# Editing a minibinder against a Potamoivirus 2OG-Fe(II) oxygenase

Target, Potamoivirus 2OG-Fe(II) oxygenase: MIYEFDSPFVYWKPVNNHQTIKDTLIPIIKSISENDGATVTVDGSTTTYYHQQYPYIDQEMLADIVYDPVKQMIEEREFDKPQQFEIDSFWWNNYQSGGKTRIHKHSRGDWSGIYLLHLEEPNTTTFFAQYGEAPNTGFMDQTKTMDEVGEGYVMLFPSFLQHCAQPSVNNRIIVSFDVICHYDRTPLMFSP

Starting binder: MDDYAFVISDTLDRQIEQLQRKLDEAEEQAADAPDDPEELEMLEKIIRNLKKQLAKLREERRRQ

Here is the predicted structure of the unmutated complex.
């Protein structure tokens, strides 16, 4: 007899207005990538992760990249609807050939997203790993590469799900974010 | 069903809190002593950069 819990998942969809967003953001990202005061390079990836997180992107772009995909995922998965979404973090990574991001998870936020803003083919994909490390119990690490997902797609996943960017073959630019969902259903029966 | 509110917080206090969390993360990673000297050097650069940014933001907050 076996009882199984639900597994974490990756939700993906095309981002509305991708080409317009790309045409606006790519020149900005490339200009900022050349500015030592606004980025840092880690493992061949230039990133704004360690800098102020709210790029001044108009509300319609944020809706297309973050709000609409998160809302659609919650509706399609029939999760409880939050009262509000908060963007906790919003950054980009610009990978050159050989650039990578090591396996990690996000300890902040409820949902994390990766938007493939610019992908020069051929290239590597995002690698998801449910456990990240094979334990001595003989429990096999369950992994997934996202070969089905290309430029113009956003991937959404629980922030606790481990993932990495495999070493890039060509230029790859992603926009990443963390979202906090706020609910109006705190356990009020235990409130003072 | 479409009553979701989408919130973006951009206050100076929020920015300081965010960068402080990232500094704490980088310092924890460096303290865990990666076996890779290049990774440790990179973490030290990140830590210095975050401290510099935080000092600027805290000075700005004091002037407000």
């Amino acid at each position: 007899m076996i009882y199984e819990f639900d597994s974490p998942f990756v939700y993906w969809k095309p981002v509305n207005n991708h080409q317009t967003i790309k045409d606006t953001l790519i020149p900005i990202i490339k200009s900022i990538s050349e500015n030592d005061g606004a980025t840092v390079t880690v493992d061949g990836s230039t990133t704004t992760y360690y800098h102020q997180q709210y790029p001044y992107i108009d509300q319609e772009m944020l809706a297309d990249i973050v709000y609409d995909p998160v809302k659609q995922m919650i509706e399609e998965r029939e999760f409880d609807k939050p009262q509000q979404f908060e963007i906790d973090s919003f950054w980009w990574n610009n990978y050159q050939s050989g650039g990578k991001t090591r396996i990690h998870k996000h300890s902040r936020g409820d949902w994390s997203g990766i938007y493939l803003l610019h992908l020069e083919e051929p290239n590597t994909t995002t690698f998801f790993a449910q456990y990240g490390e094979a334990p001595n119990t003989g429990f096999m690490d369950q992994t997934k590469t996202m070969d089905e997902v290309g430029e113009g797609y956003v991937m959404l996943f629980p922030s606790f799900l481990q993932h990495c960017a495999q070493p890039s073959v060509n230029n790859r630019i992603i926009v990443s974010f963390d979202v906090i969902c706020h609910y109006d259903r705190t356990p009020l029966m235990f409130s003072p | 069903m479409d009553d979701y509110a989408f919130v973006i917080s951009d206050t100076l206090d929020r920015q300081i809190e965010q960068l402080q969390r990232k500094l704490d993360e980088a310092e924890e990673q460096a303290a865990d002593a990666p076996d890779d000297p290049e990774e440790l050097e990179m973490l030290e650069k990140i830590i210095r950069n975050l401290k510099k940014q935080l000092a600027k933001l805290r000075e700005e907050r004091r002037r407000q």

All structures and binding changes here are computed predictions, not laboratory measurements.

## Y4L/Q53H

In the starting baseline, binder loop residue Y4 rests against target K71, K81, P82 and F85. Binder Q53, in helix 2, touches target H51 and hydrogen-bonds to the Y50 backbone. What do leucine and histidine do here?

Result: Predicted affinity falls, and the baseline stays. L4 touches target Y67 instead, while H53 keeps the packing but loses the hydrogen bond. Binder A5 and Q15 also lose hydrogen bonds, so several losses may contribute.

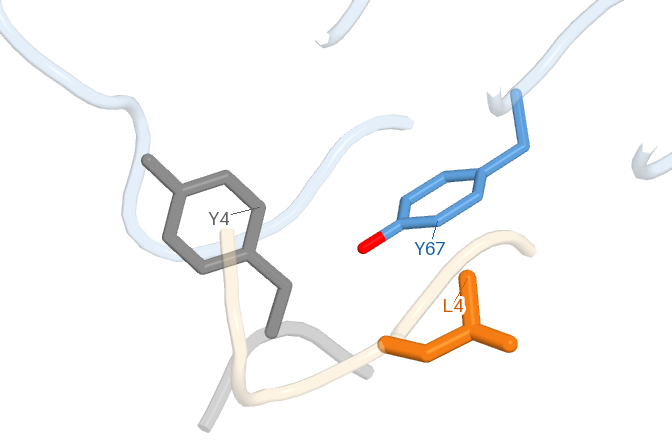
Y4L near target Y67, with the old side chain overlaid in gray, the new one orange and the target blue. Each close-up shows one of several predicted models, with close polar atoms joined by dashes; the text follows the consensus of the predictions, so the two can differ.

## F6A/L19V

Binder loop residue F6 nestles among target V66, Y67, F85 and I87, and L19 in helix 1 meets target H51. How do smaller side chains fare?

Result: The predicted effect is negative, and both edits are dropped. The mutant cannot be placed reliably on the target. Removing a ring from a hydrophobic patch is a plausible cause, though L19V may contribute.

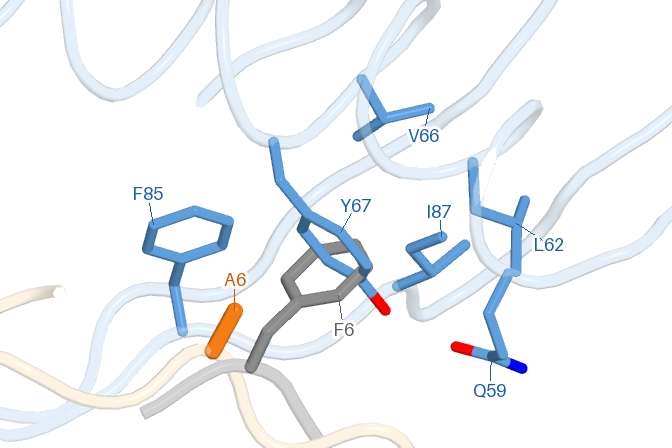
F6A with target V66, Y67, F85 and I87.

## Y4G/K22R

Binder Y4 lies against target K71, K81, P82 and F85. K22, in helix 1, touches target Y49 and Y50 and hydrogen-bonds to the Y49 backbone. What follows from glycine and arginine?

Result: Predicted affinity is about the same, so the baseline stands. G4 only grazes the target, while R22 keeps the backbone bond and adds hydrogen bonds to target Y49 and S89. Gains and losses may cancel.

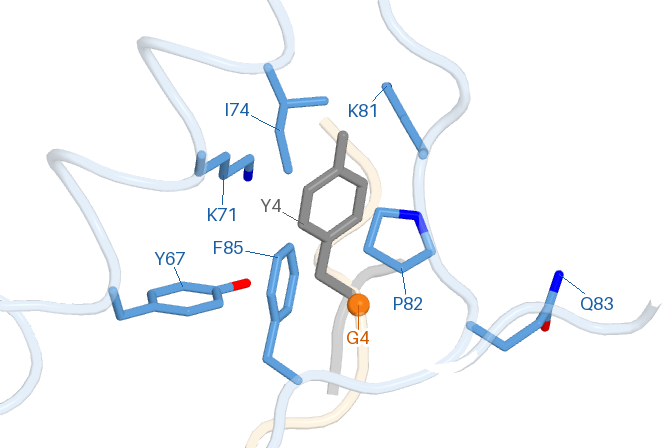
Y4G with target K71, K81, P82 and F85.

## A5P/R14A

Binder loop residue A5 pairs its backbone with target Q83 and F85. R14, in helix 1, forms a salt bridge with target D88 and hydrogen bonds to Y54 and the I87 and D88 backbone. What happens with proline and alanine?

Result: The predicted effect is neutral, and neither edit is kept. P5, lacking an amide hydrogen, retains only the F85 bond, and A14 has no stable contact. Binder Y4 gains a hydrogen bond to target Y67, but the contacts hardly explain this tolerance.

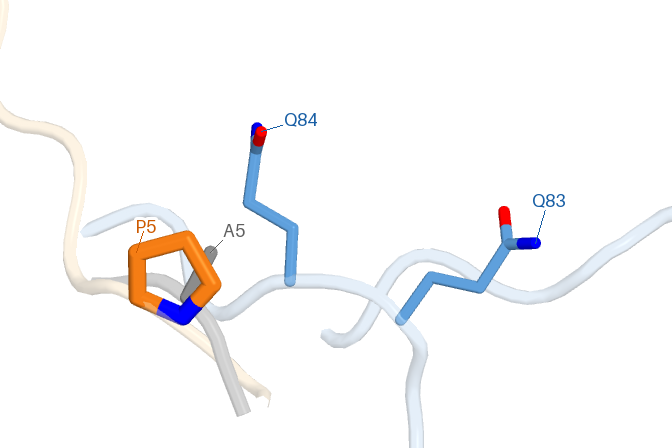
A5P with target Q83 and Q84.

## A5P/S9G

Proline again replaces binder A5 beside target Q83, Q84 and F85, while glycine replaces loop residue S9, which brushes target Y54. Does predicted affinity move?

Result: It holds about level, and the baseline is unchanged. P5 still bonds to target F85, and G9 makes no lasting contact. The backbone bond to target Q83 appears dispensable.

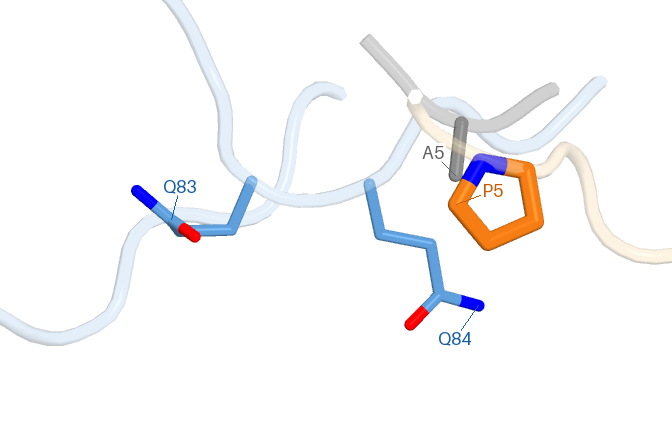
A5P beside target Q83 and Q84.

## D10Y/E39R

Binder loop residue D10 just reaches target Y54, and E39 in helix 2 forms a salt bridge with target R102. What comes of an aromatic ring and a charge reversal?

Result: Predicted affinity rises, and this mutant becomes the baseline. Y10 lies against target Q53 and Y54, while R39 still touches target R102 despite their like charges. The ring plausibly buries more surface, but this mutant does not separate the edits.

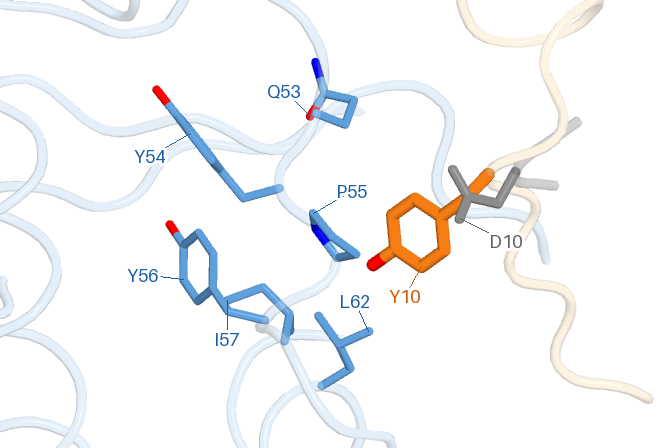
D10Y with target Q53, Y54 and P55.

## M42F/L57Y

In binder helix 2, M42 touches target V42 and L57 touches target Q52. How do aromatic replacements fare?

Result: Predicted affinity is far lower, and both are discarded. F42 adds contact with target Y50 and Y57 hydrogen-bonds to target Q52, but binder F6 loses target I87. The bulkier rings may disturb the overall fit, though the contacts do not explain so large a drop.

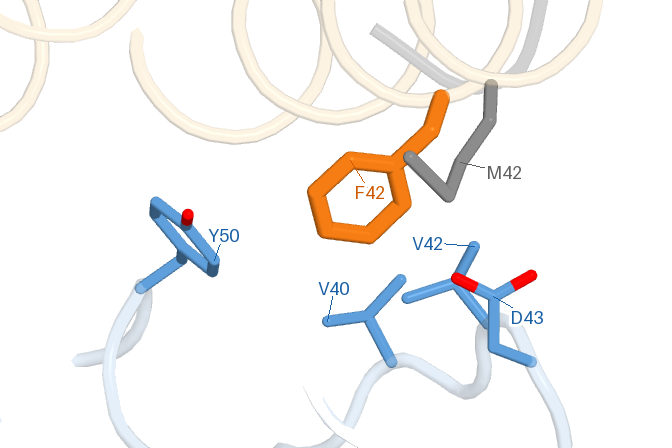
M42F with target V40, V42 and Y50.

## D2N/A5E

In the binder's opening loop, D2 now skims target Y67, while A5 touches target Q84 and pairs with the F85 backbone. What does moving the negative charge do?

Result: Predicted affinity is essentially unchanged, and the baseline stays. N2 has no steady partner, and E5 keeps alanine's contacts and adds a backbone bond to target Q83. That bond again seems to matter little.

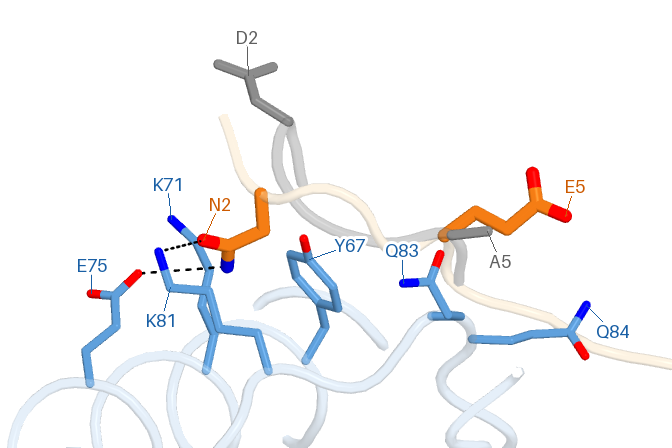
D2N/A5E with target Y67, K71, Q83 and Q84.

## E25D/I46A

Binder E25, in helix 1, hydrogen-bonds to target Y49, and I46, in helix 2, leans on target Y50. What if both are shortened?

Result: Predicted affinity falls, so neither edit is kept. D25 loses its contact, while A46 still touches Y50. The binder shifts, bringing its Y10 onto target L62 and I87 but breaking the backbone bond from A5 to target F85. Either shortened side chain could be responsible.

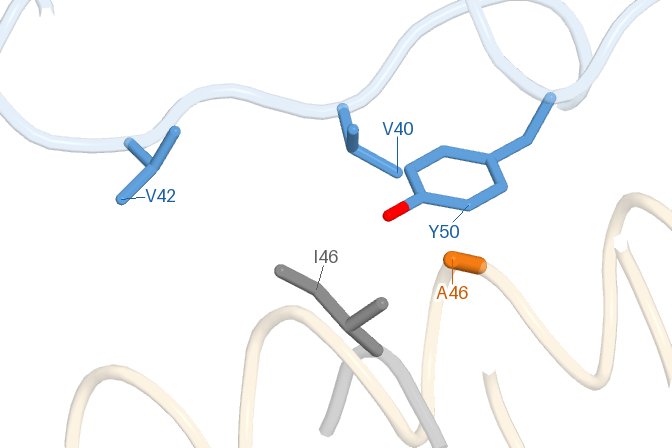
I46A with target V40, V42 and Y50.

## A5V/E25D

Binder E25, the partner of target Y49, is shortened again, while valine replaces A5 beside target Q84 and F85. How does this pairing fare?

Result: The predicted effect is negative, and the baseline stands. V5 preserves alanine's contacts, whereas D25 loses the hydrogen bond. Together, the E25D mutants suggest that aspartate is too short to reach Y49.

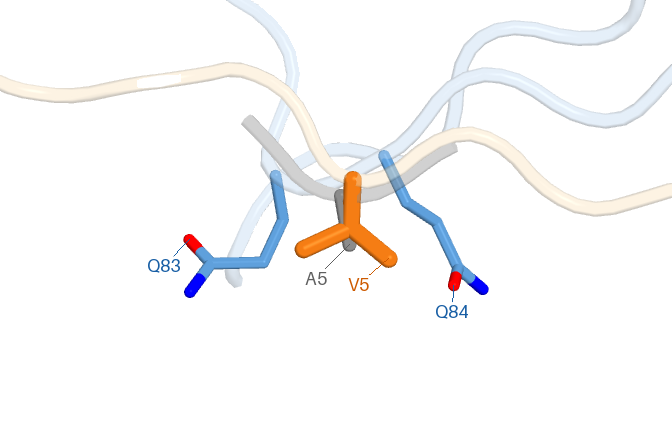
A5V with target Q83 and Q84.

## R39E/L50I

In binder helix 2, R39 sits against target R102, and L50 against target Y50. What happens when glutamate returns and leucine becomes isoleucine?

Result: Predicted affinity is lower, and both edits are dropped. E39 restores the salt bridge and I50 still meets Y50, but binder Q53 and Y4 lose hydrogen bonds to target Y50 and Y67, respectively. The β-branched isoleucine may suit the helix less well, and the salt bridge apparently offers too little in return.

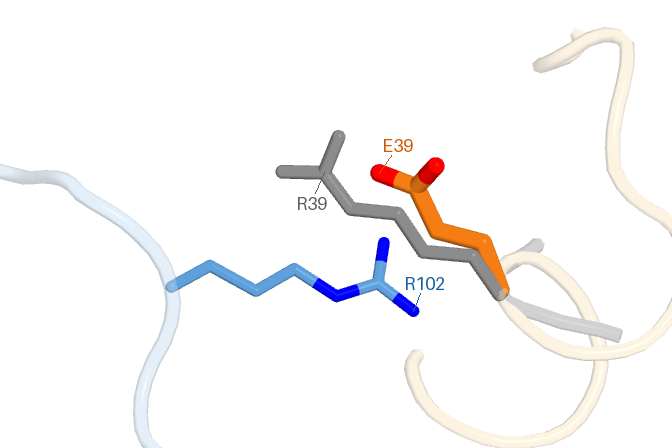
R39E with target R102.

## R14Q/K22L

In binder helix 1, R14 forms salt bridges with target E86 and D88, while K22 touches target Y49 and Y50 and bonds to the Y49 backbone. What does removing both charges do?

Result: Predicted affinity falls sharply, and the baseline stays. No reliable binding arrangement emerges. Since R14A is tolerated in an earlier mutant, suspicion leans toward L22, whose side chain cannot hydrogen-bond, but that edit is not isolated.

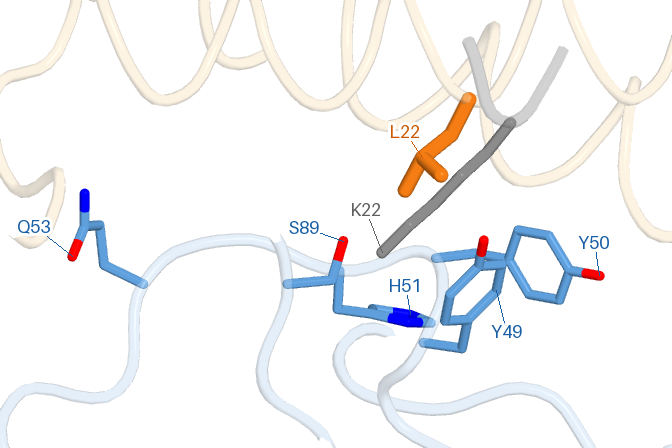
K22L with target Y49, Y50 and S89.

## A5D/Q18R

Binder A5 contacts target Q84 and F85. Q18, in helix 1, hydrogen-bonds to target Q53 and the D88 backbone. What is the effect of charging both positions?

Result: Predicted affinity is higher, making this the new baseline. D5 keeps the F85 backbone bond, R18 touches target Q53 and keeps the D88 bond, and binder Q15 gains contact with target Q53. Aspartate near target K81 and arginine near target D88 may improve the charge match, though neither shows a salt bridge here.

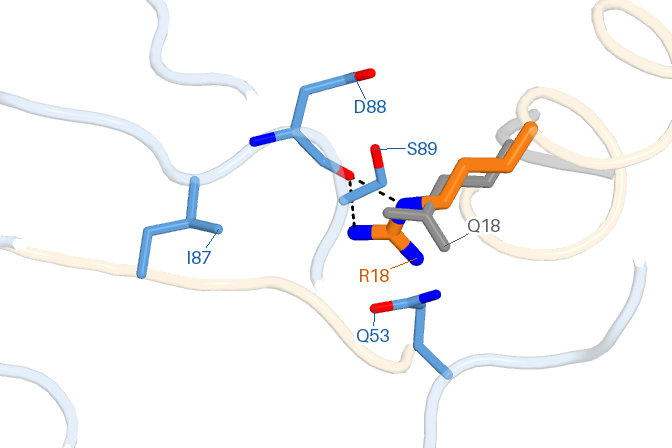
Q18R with target Q53, D88 and S89.

## Y4G/K22R

Binder Y4 now rests on target Y67, K71, Q83 and F85, while K22 touches target Y49 and bonds to its backbone. How do glycine and arginine fare on this baseline?

Result: The predicted effect is positive, and both edits join the baseline. G4 has no stable contact, R22 keeps Y49 and adds a hydrogen bond to target S89, and binder Y10 gains target F90. These edits are neutral in the starting design, so their value seems to depend on the other changes.

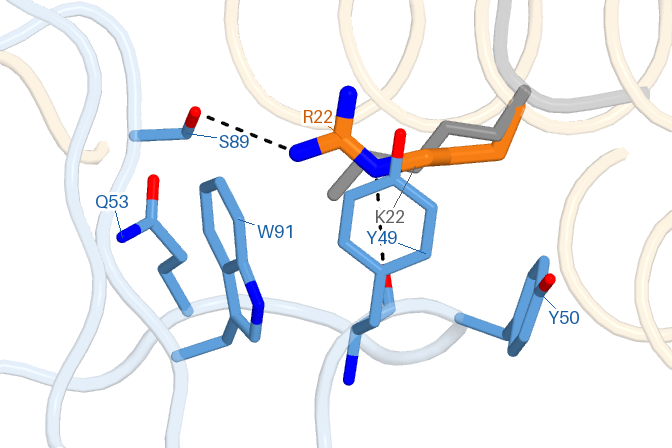
K22R with target Y49, Y50 and S89.

## I8T/R18H

Binder loop residue I8 tucks against target I87 and F90, and R18 hydrogen-bonds to target Q53 and the D88 backbone. What do threonine and histidine bring?

Result: The predicted effect is strongly negative, and the baseline stands. T8 only grazes target Y67, and H18 switches to target Q52 and S89. The binder shifts, losing backbone bonds to target F85 and I87. Lost hydrophobic anchoring, shorter reach at position 18, or both may be responsible.

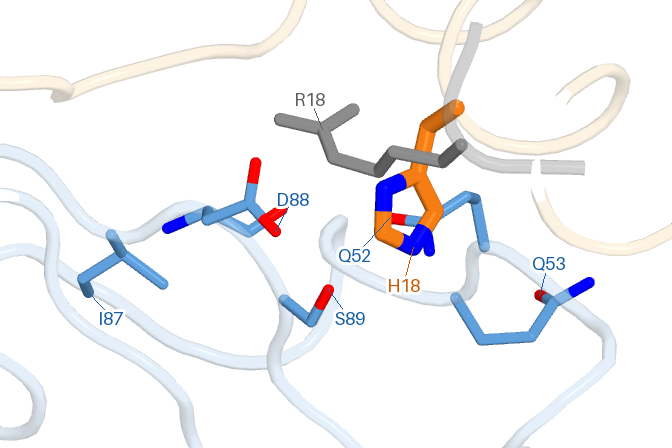
R18H with target Q52, Q53, D88 and S89.

## Y4G/A5D/D10Y/Q18R/K22R/E39R

The best design carries these edits, and its predicted affinity is far higher than the starting binder's.

Final binder: MDDGDFVISYTLDRQIERLQRRLDEAEEQAADAPDDPERLEMLEKIIRNLKKQLAKLREERRRQ

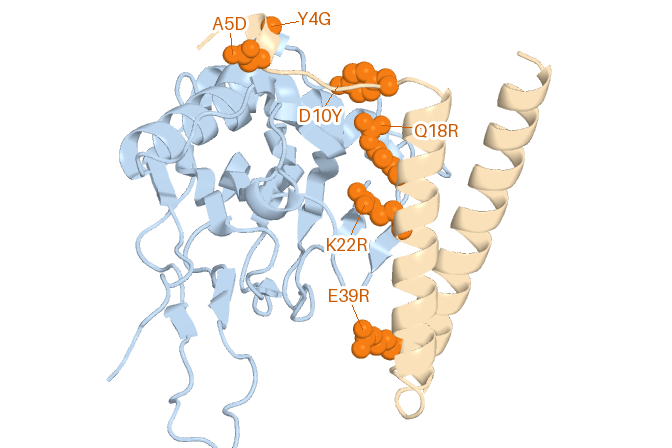
The final complex, with the target pale blue, the binder pale orange and changed side chains as orange spheres.

The predictions favor a binder loop whose positions 5 and 7 pair with the backbone of target F85 and I87, supported by hydrophobic F6 and I8 and aromatic Y10. Position 5 accepts varied side chains, and position 4 can do without one.

In helix 1, they favor long polar side chains: R18 toward target Q53 and D88, R22 toward target Y49 and S89, and E25 reaching target Y49. In helix 2, they favor nonaromatic hydrophobic residues, with M42, I46 and L50 covering target V42 and Y50.

Because the edits come in pairs, individual blame is uncertain. Still, the predictions argue against shrinking binder positions 6, 8, 25 or 46, making 22 nonpolar, or placing rings at both 42 and 57. An added salt bridge or hydrogen bond does not guarantee higher predicted affinity.